Engineer: What is the target, and where does the binder sit?

Analyst: It is the Agathobacter flagellar hook-associated protein 2 C-terminal domain-containing protein, possibly just one domain of it. A 73-residue minibinder lies against a mostly helical surface of tyrosines and charged side chains. Every structure and binding outcome here is predicted, not measured.

Engineer: The target sequence is MRNFYSNNRDAMKSSKRKEYSITELAYDDSTALHRAAKKLKNYKYSDDENTDNIRGTVMALVDTYNNSIDSASNSSSSSMKRYAKQLKKLAGKYTDELEDIGITINKDGTLKANEELVKKADADTLNSLFGNDNDFTSSLYRVSRQMSSSSHDDYYTSLRTGSNINLTV

The starting binder is FRATEEEIEILLKIAEKYFDELDEDDALEIFFQLHFYYLKHPDSERAKKAIILLGKKANDKYSEEIVEELEKQ

Backbone model:
């Protein structure tokens, strides 16, 4: 059902980001973050066959989280700026758990992953952060869904208010 | 950001043939892409129909508002 639909819209490369407005980036970034959060929410952490896929999804989470912070913080939308602050607050609640898997929180609230440590994180450590015993993944899922939806509405609104201008630019 | 024309055809077929298998998140994401497409192709009754169905399934405040606007047409 979902193979080509998902289309692998992971984190956008920095060279491509210059091609888009901040409103477009906010939508893509938050949608990619939401996909990563949903995957992390849905894994069975006790199934050892998932552990490598979970590690890969964690790397995508870090990248999409950082992109979302950037685009939402630079958005003219007050809601998107508030969501960026909510994401930073959420990550700050889990500083120790993030560090256990090789992720540190930078001064600006973005995440820095040590890829070698993330690739070695075992299933129990991954479960302790992303599993059902705390609210990190569920909160990330909820906030990112709200961001994806809010940014879509921002874009839709910008097109409606600019209906007399060339939409292709 | 936006699905290509080829990807839009795939998304329309998913909405038409596999609607019942979509969860709220899949419906919302397909809704957004088809709505972007519809804004540039407002003559597409096929896209309008799919957007209305997906938006009702998506359980999202903004998609519900858009569906209400489209149903007034």
């Amino acid at each position: 059902m979902r193979n080509f639909y998902s289309n692998n819209r992971d984190a956008m490369k920095s060279s491509k980001r210059k091609e888009y407005s901040i409103t477009e980036l906010a939508y893509d970034d938050s949608t990619a973050l939401h996909r990563a959060a949903k995957k992390l929410k849905n894994y069975k952490y006790s199934d050892d066959e998932n552990t490598d896929n979970i590690r890969g999804t964690v790397m995508a989470l870090v990248d999409t989280y950082n992109n979302s912070i950037d685009s939402a913080s630079n958005s003219s939308s007050s809601s998107m700026k508030r969501y960026a602050k909510q994401l930073k607050k959420l990550a700050g609640k889990y500083t120790d758990e993030l560090e256990d898997i090789g992720i540190t929180i930078n001064k600006d609230g973005t995440l820095k992953a040590n890829e070698e440590l993330v690739k070695k994180a075992d299933a129990d450590t991954l479960n302790s952060l992303f599993g059902n015993d705390n609210d990190f993944t569920s909160s990330l899922y909820r906030v990112s869904r709200q961001m994806s939806s809010s940014s879509h509405d921002d874009y839709y609104t910008s097109l409606r208010t600019g209906s007399n201008i060339n939409l292709t630019v | 950001f936006r699905a290509t024309e080829e990807e839009i055809e795939i998304l329309l077929k998913i909405a038409e043939k596999y609607f019942d298998e979509l969860d709220e998140d899949d419906a919302l994401e397909i809704f957004f892409q088809l709505h972007f497409y519809y804004l540039k192709h407002p003559d597409s009754e096929r896209a309008k129909k799919a957007i209305i169905l997906l938006g009702k399934k998506a359980n999202d405040k903004y998609s519900e508002e858009i569906v209400e606007e489209l149903e007034k047409q």

What does D25R do in the binder's second helix?

Analyst: It is predicted to weaken binding sharply, and the variant cannot be placed reliably. D25 forms salt bridges with target K38 and R145 and a hydrogen bond to Y141. Arginine probably faces repulsion between those positive charges.

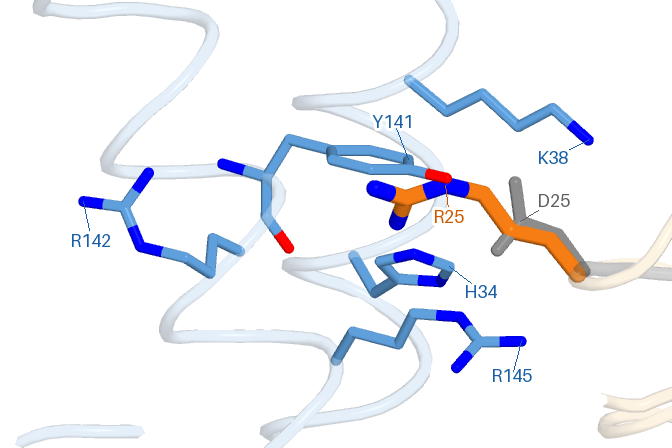
D25R overlaid on the earlier pose near target K38, Y141 and R145, with the old side chain gray, the new one orange and target residues blue. Only one of the repeated predictions is pictured each time, with dashes for its possible hydrogen bonds; the discussion ignores those that don't recur across predictions.

Engineer: How about R2L, E24D and E65R together?

Analyst: This variant is superior by the score and becomes the parent sequence, the baseline for comparison. In helix 4, R65 replaces a like-charge encounter with target D153 with a salt bridge. In helix 2, D24 trades a backbone hydrogen bond to target R145 for a salt bridge, while loop residue L2 gives up arginine's hydrogen bond to target Y155. Better charge pairing may explain the gain, but no substitution is isolated.

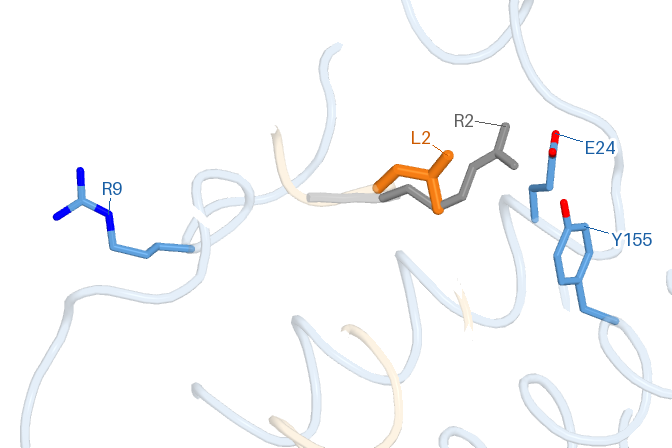
R2L with target R9, E24 and Y155.

Engineer: And Q33V, L39F and R65Y?

Analyst: They are predicted to weaken binding. In helix 2, V33 meets target Y5, and F39 extends leucine's contact with target Y156 to L159 and R160. However, the salt bridge from position 65 disappears and binder F1 loses several contacts, which may outweigh those additions.

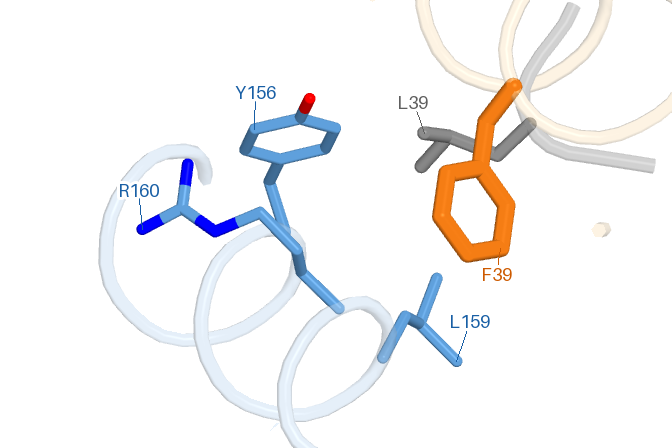
L39F with target Y156, L159 and R160.

Engineer: What about T4W, D26N and E29N?

Analyst: The variant is far inferior by the score, with no dependable bound structure. Loop residue T4 has no lasting contact, but D26 and E29 in helix 2 pair with target K38 and R35. Neutral amides cannot form those salt bridges, a plausible cause, though tryptophan could also contribute.

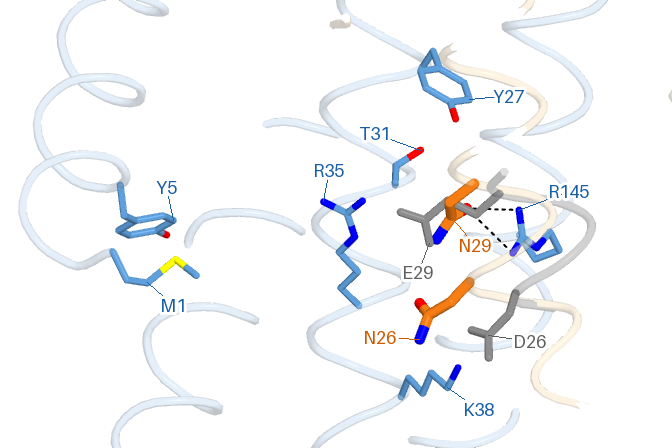
E29N and D26N with target Y5, T31, R35 and K38.

Engineer: What does L39Q do alone?

Analyst: Predicted binding is essentially unchanged, so the parent sequence stays. Glutamine keeps the contact with target Y156 and adds L159, while binder E69 loses its salt bridge to target R160. Position 39 apparently need not be hydrophobic.

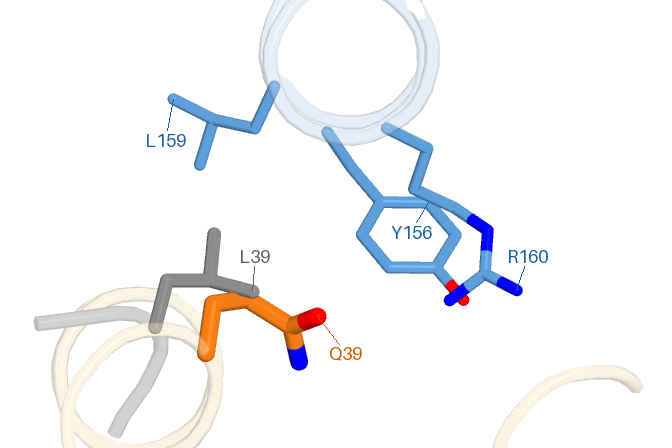
L39Q with target Y156, L159 and R160.

Engineer: And F1G, at the N terminus?

Analyst: This substitution is predicted to weaken binding. Phenylalanine nestles among target Y20, E24, Y27 and Y155. Glycine offers only a backbone hydrogen bond to target D28, and the binder shifts, suggesting that the ring is an anchor.

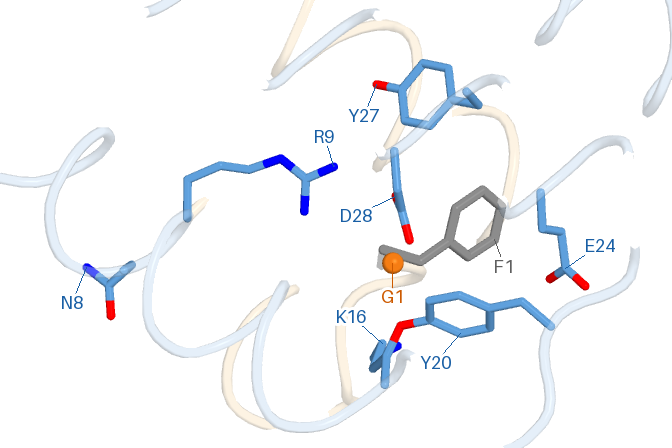
F1G with target Y20, E24, Y27 and D28.

Engineer: How does Y62N fare in helix 4?

Analyst: It is predicted to strengthen binding and is carried forward. Tyrosine rests against target S149 and D153, whereas asparagine keeps the D153 contact and hydrogen-bonds to S149. A compact amide seems to suit this polar patch. Elsewhere, binder D26 gains a salt bridge with target R2.

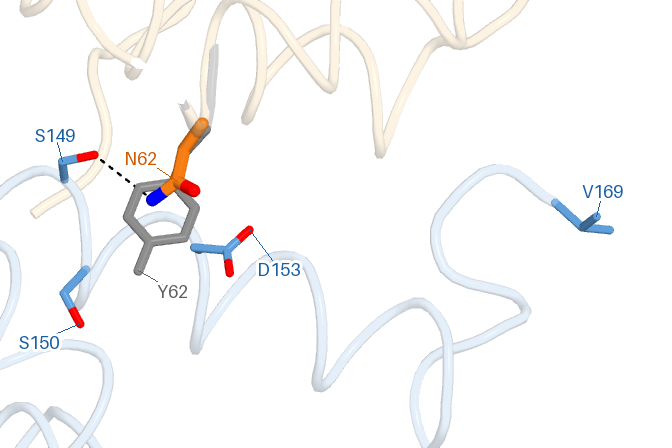
Y62N with target S149, S150 and D153.

Engineer: What about I10Y, L28F and R65Y?

Analyst: The score is about level, and the parent sequence stands. Y10 in helix 1 keeps the contact with target F4, and F28 in helix 2 reaches beyond target R145 to S148 and S149. Y65 exchanges the D153 salt bridge for a hydrogen bond to target R160, removing a like-charge approach there. Gains and losses may cancel.

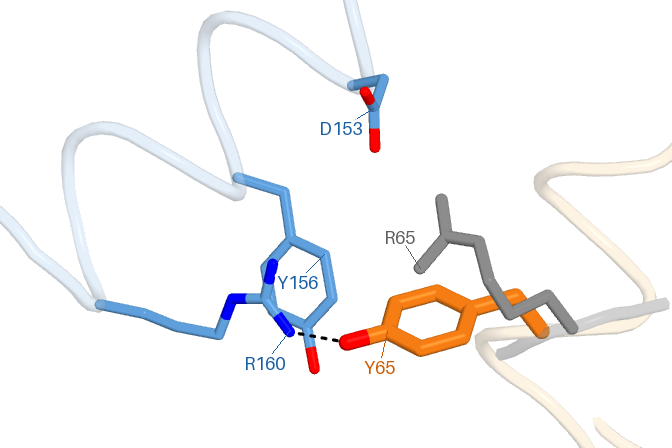
R65Y with target D153, Y156 and R160.

Engineer: And F32Y, midway along helix 2?

Analyst: It makes little difference to predicted binding and is not kept. Both rings touch target Y27, S149 and H152. Tyrosine adds a hydrogen bond to S149 but loses S148, and binder D24 lets go of target R145, perhaps offsetting the new bond.

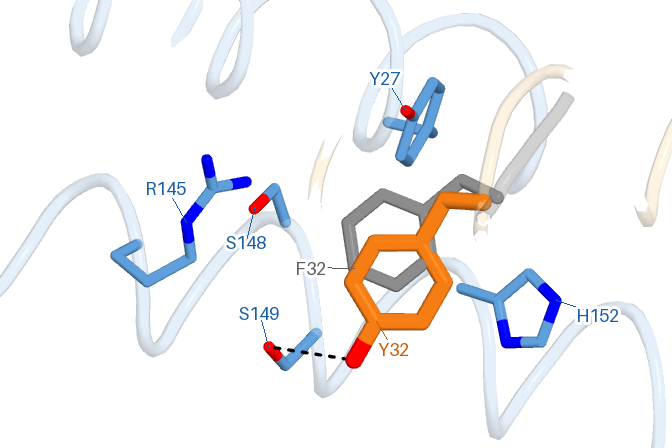
F32Y with target Y27, S148, S149 and H152.

Engineer: What happens with D23Y, L28F and E69R?

Analyst: Together they are predicted to weaken binding greatly, leaving no trustworthy placement. Loop residue D23 pairs with target R2 and K38, while E69 in helix 4 bonds to target Y156 and R160. Removing one charge and reversing the other is the likely problem, since L28F, beside target R145, is tolerated in an earlier combination.

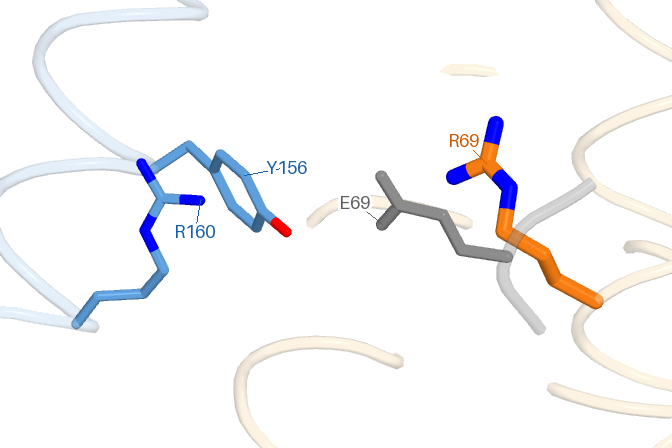
E69R with target Y156 and R160.

Engineer: And F1R, I10M and P42Q?

Analyst: That variant is inferior by the score. R1 forms a salt bridge with target D28, but leaves the tyrosine cluster and approaches the positive target R9. M10 loses target F4, and loop position 42 stays out of contact either way. Losing the ring fits the F1G result, although these substitutions cannot be separated.

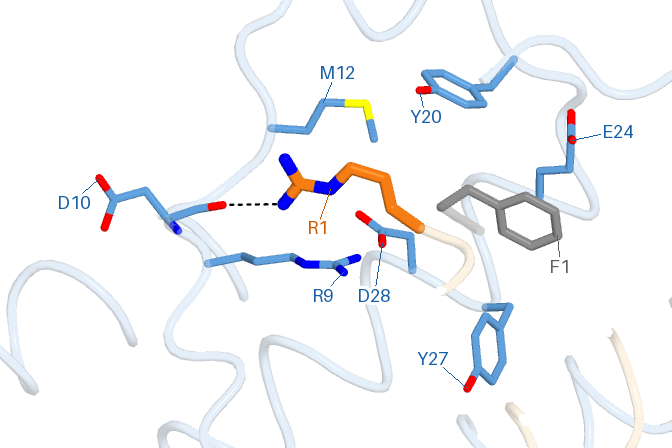
F1R with target R9, Y20, Y27 and D28.

Engineer: What does F32H do?

Analyst: It is predicted to strengthen binding substantially, giving a new parent sequence. Histidine gives up phenylalanine's contacts with target S148 and S149, stays against Y27 and H152, and adds a hydrogen bond to Y27. Binder F1 also gains contacts with target D28. Since tyrosine brings no benefit here, the smaller ring and the placement of its polar atoms probably matter more than polarity alone.

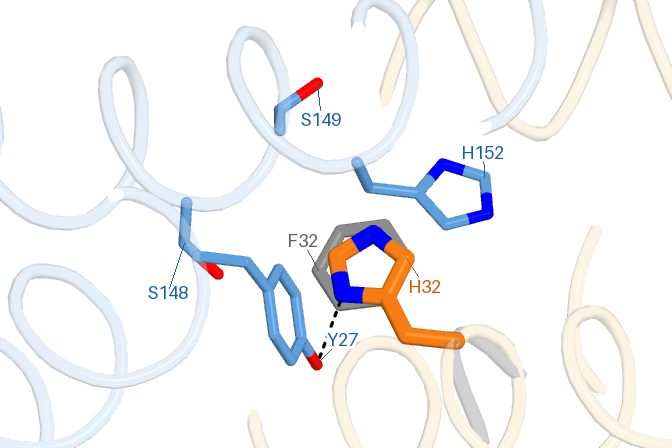
F32H with target Y27, S148, S149 and H152.

Engineer: How about N62Q?

Analyst: By the score it is inferior. Asparagine hydrogen-bonds to target S149, including its backbone. Glutamine still touches S149 and D153 but loses those bonds, presumably because its extra methylene misplaces the amide.

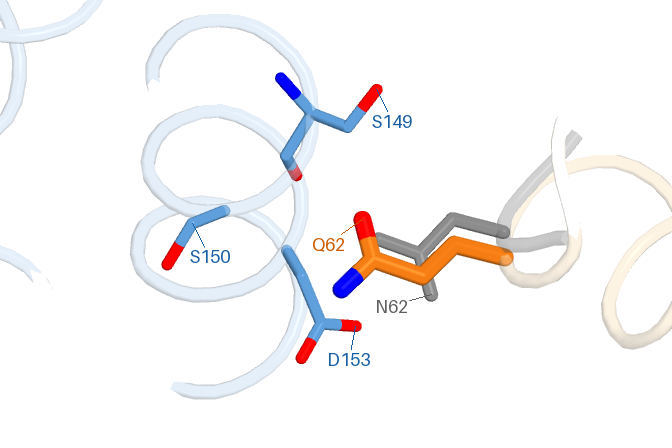
N62Q with target S149, S150 and D153.

Engineer: And D25E?

Analyst: This substitution is predicted to weaken binding markedly. Glutamate keeps the hydrogen bonds to target H34 and Y141 and the salt bridge to R145, but loses the one to K38, which binder D26 takes up. Binder D24 also loses its backbone bond to R145. The site seems sensitive to length as well as charge, though these modest changes do not fully explain so large a drop.

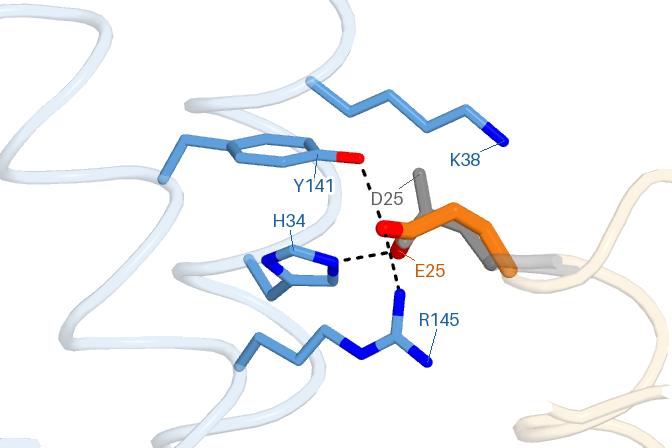
D25E with target H34, K38, Y141 and R145.

Engineer: What about L11I in helix 1?

Analyst: The score hardly moves, and leucine stays. Either side chain lies against target Y5, so this contact seems indifferent to where the chain branches.

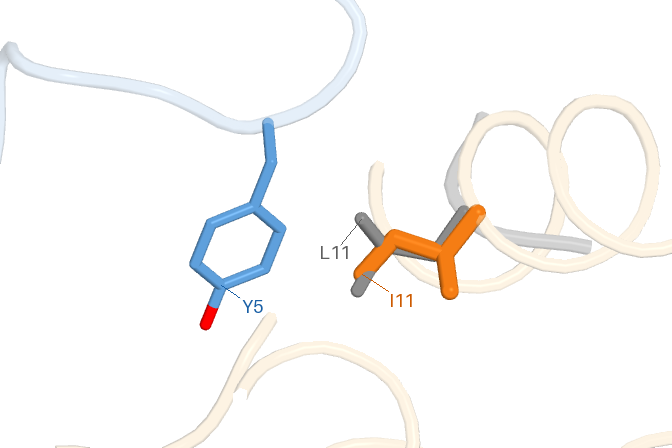
L11I with target Y5.

Engineer: And I14S, in the same helix?

Analyst: Predicted binding holds about steady, and the parent sequence is retained. Isoleucine contacts target M1, while serine only grazes target F4, suggesting that the M1 contact contributes little.

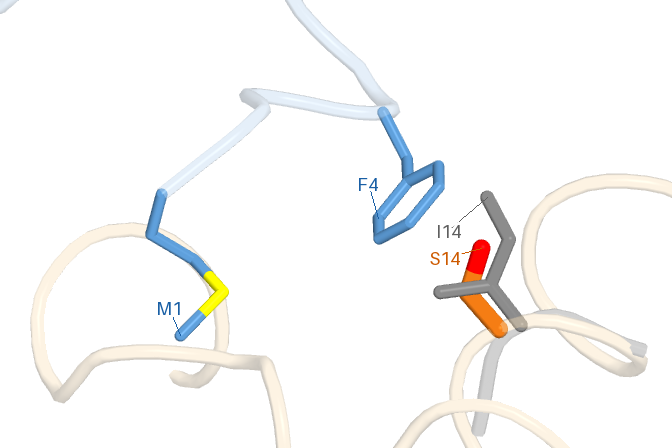
I14S with target M1 and F4.

Engineer: Which design is best overall?

Analyst: The one carrying R2L, E24D, E65R, Y62N and F32H. It is far superior to the start by the score, and its interface is confidently predicted.

Its sequence is FLATEEEIEILLKIAEKYFDELDDDDALEIFHQLHFYYLKHPDSERAKKAIILLGKKANDKNSERIVEELEKQ

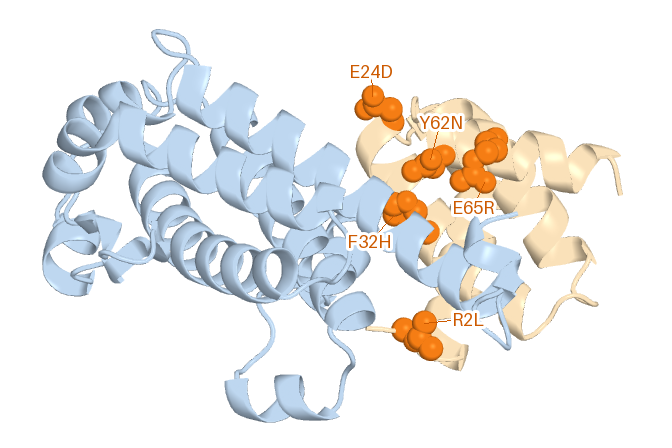
The whole final complex, with the target pale blue, the binder pale orange and side chains that differ from the start as orange spheres.

Engineer: What does this target want from a binder?

Analyst: The predictions favor an acidic start to helix 2, above all aspartate at 25, facing target K38, Y141 and R145. Binder D23, D24, D26 and E29 add salt bridges to that basic region, though none is changed alone.

They also favor phenylalanine at 1 among the target's tyrosines, histidine at 32 against target Y27, and asparagine at 62 beside target S149. Binder H35 and F36 adjoin target H152 but are untested. Arginine at 65 complements target D153, although one combination does as well without it, and binder positions 11, 14 and 39 tolerate the substitutions tried.

The changes to avoid, by these predictions, are removing the ring at 1, lengthening the side chains at 25 or 62, and stripping or reversing negative charges that face the target's lysine and arginines.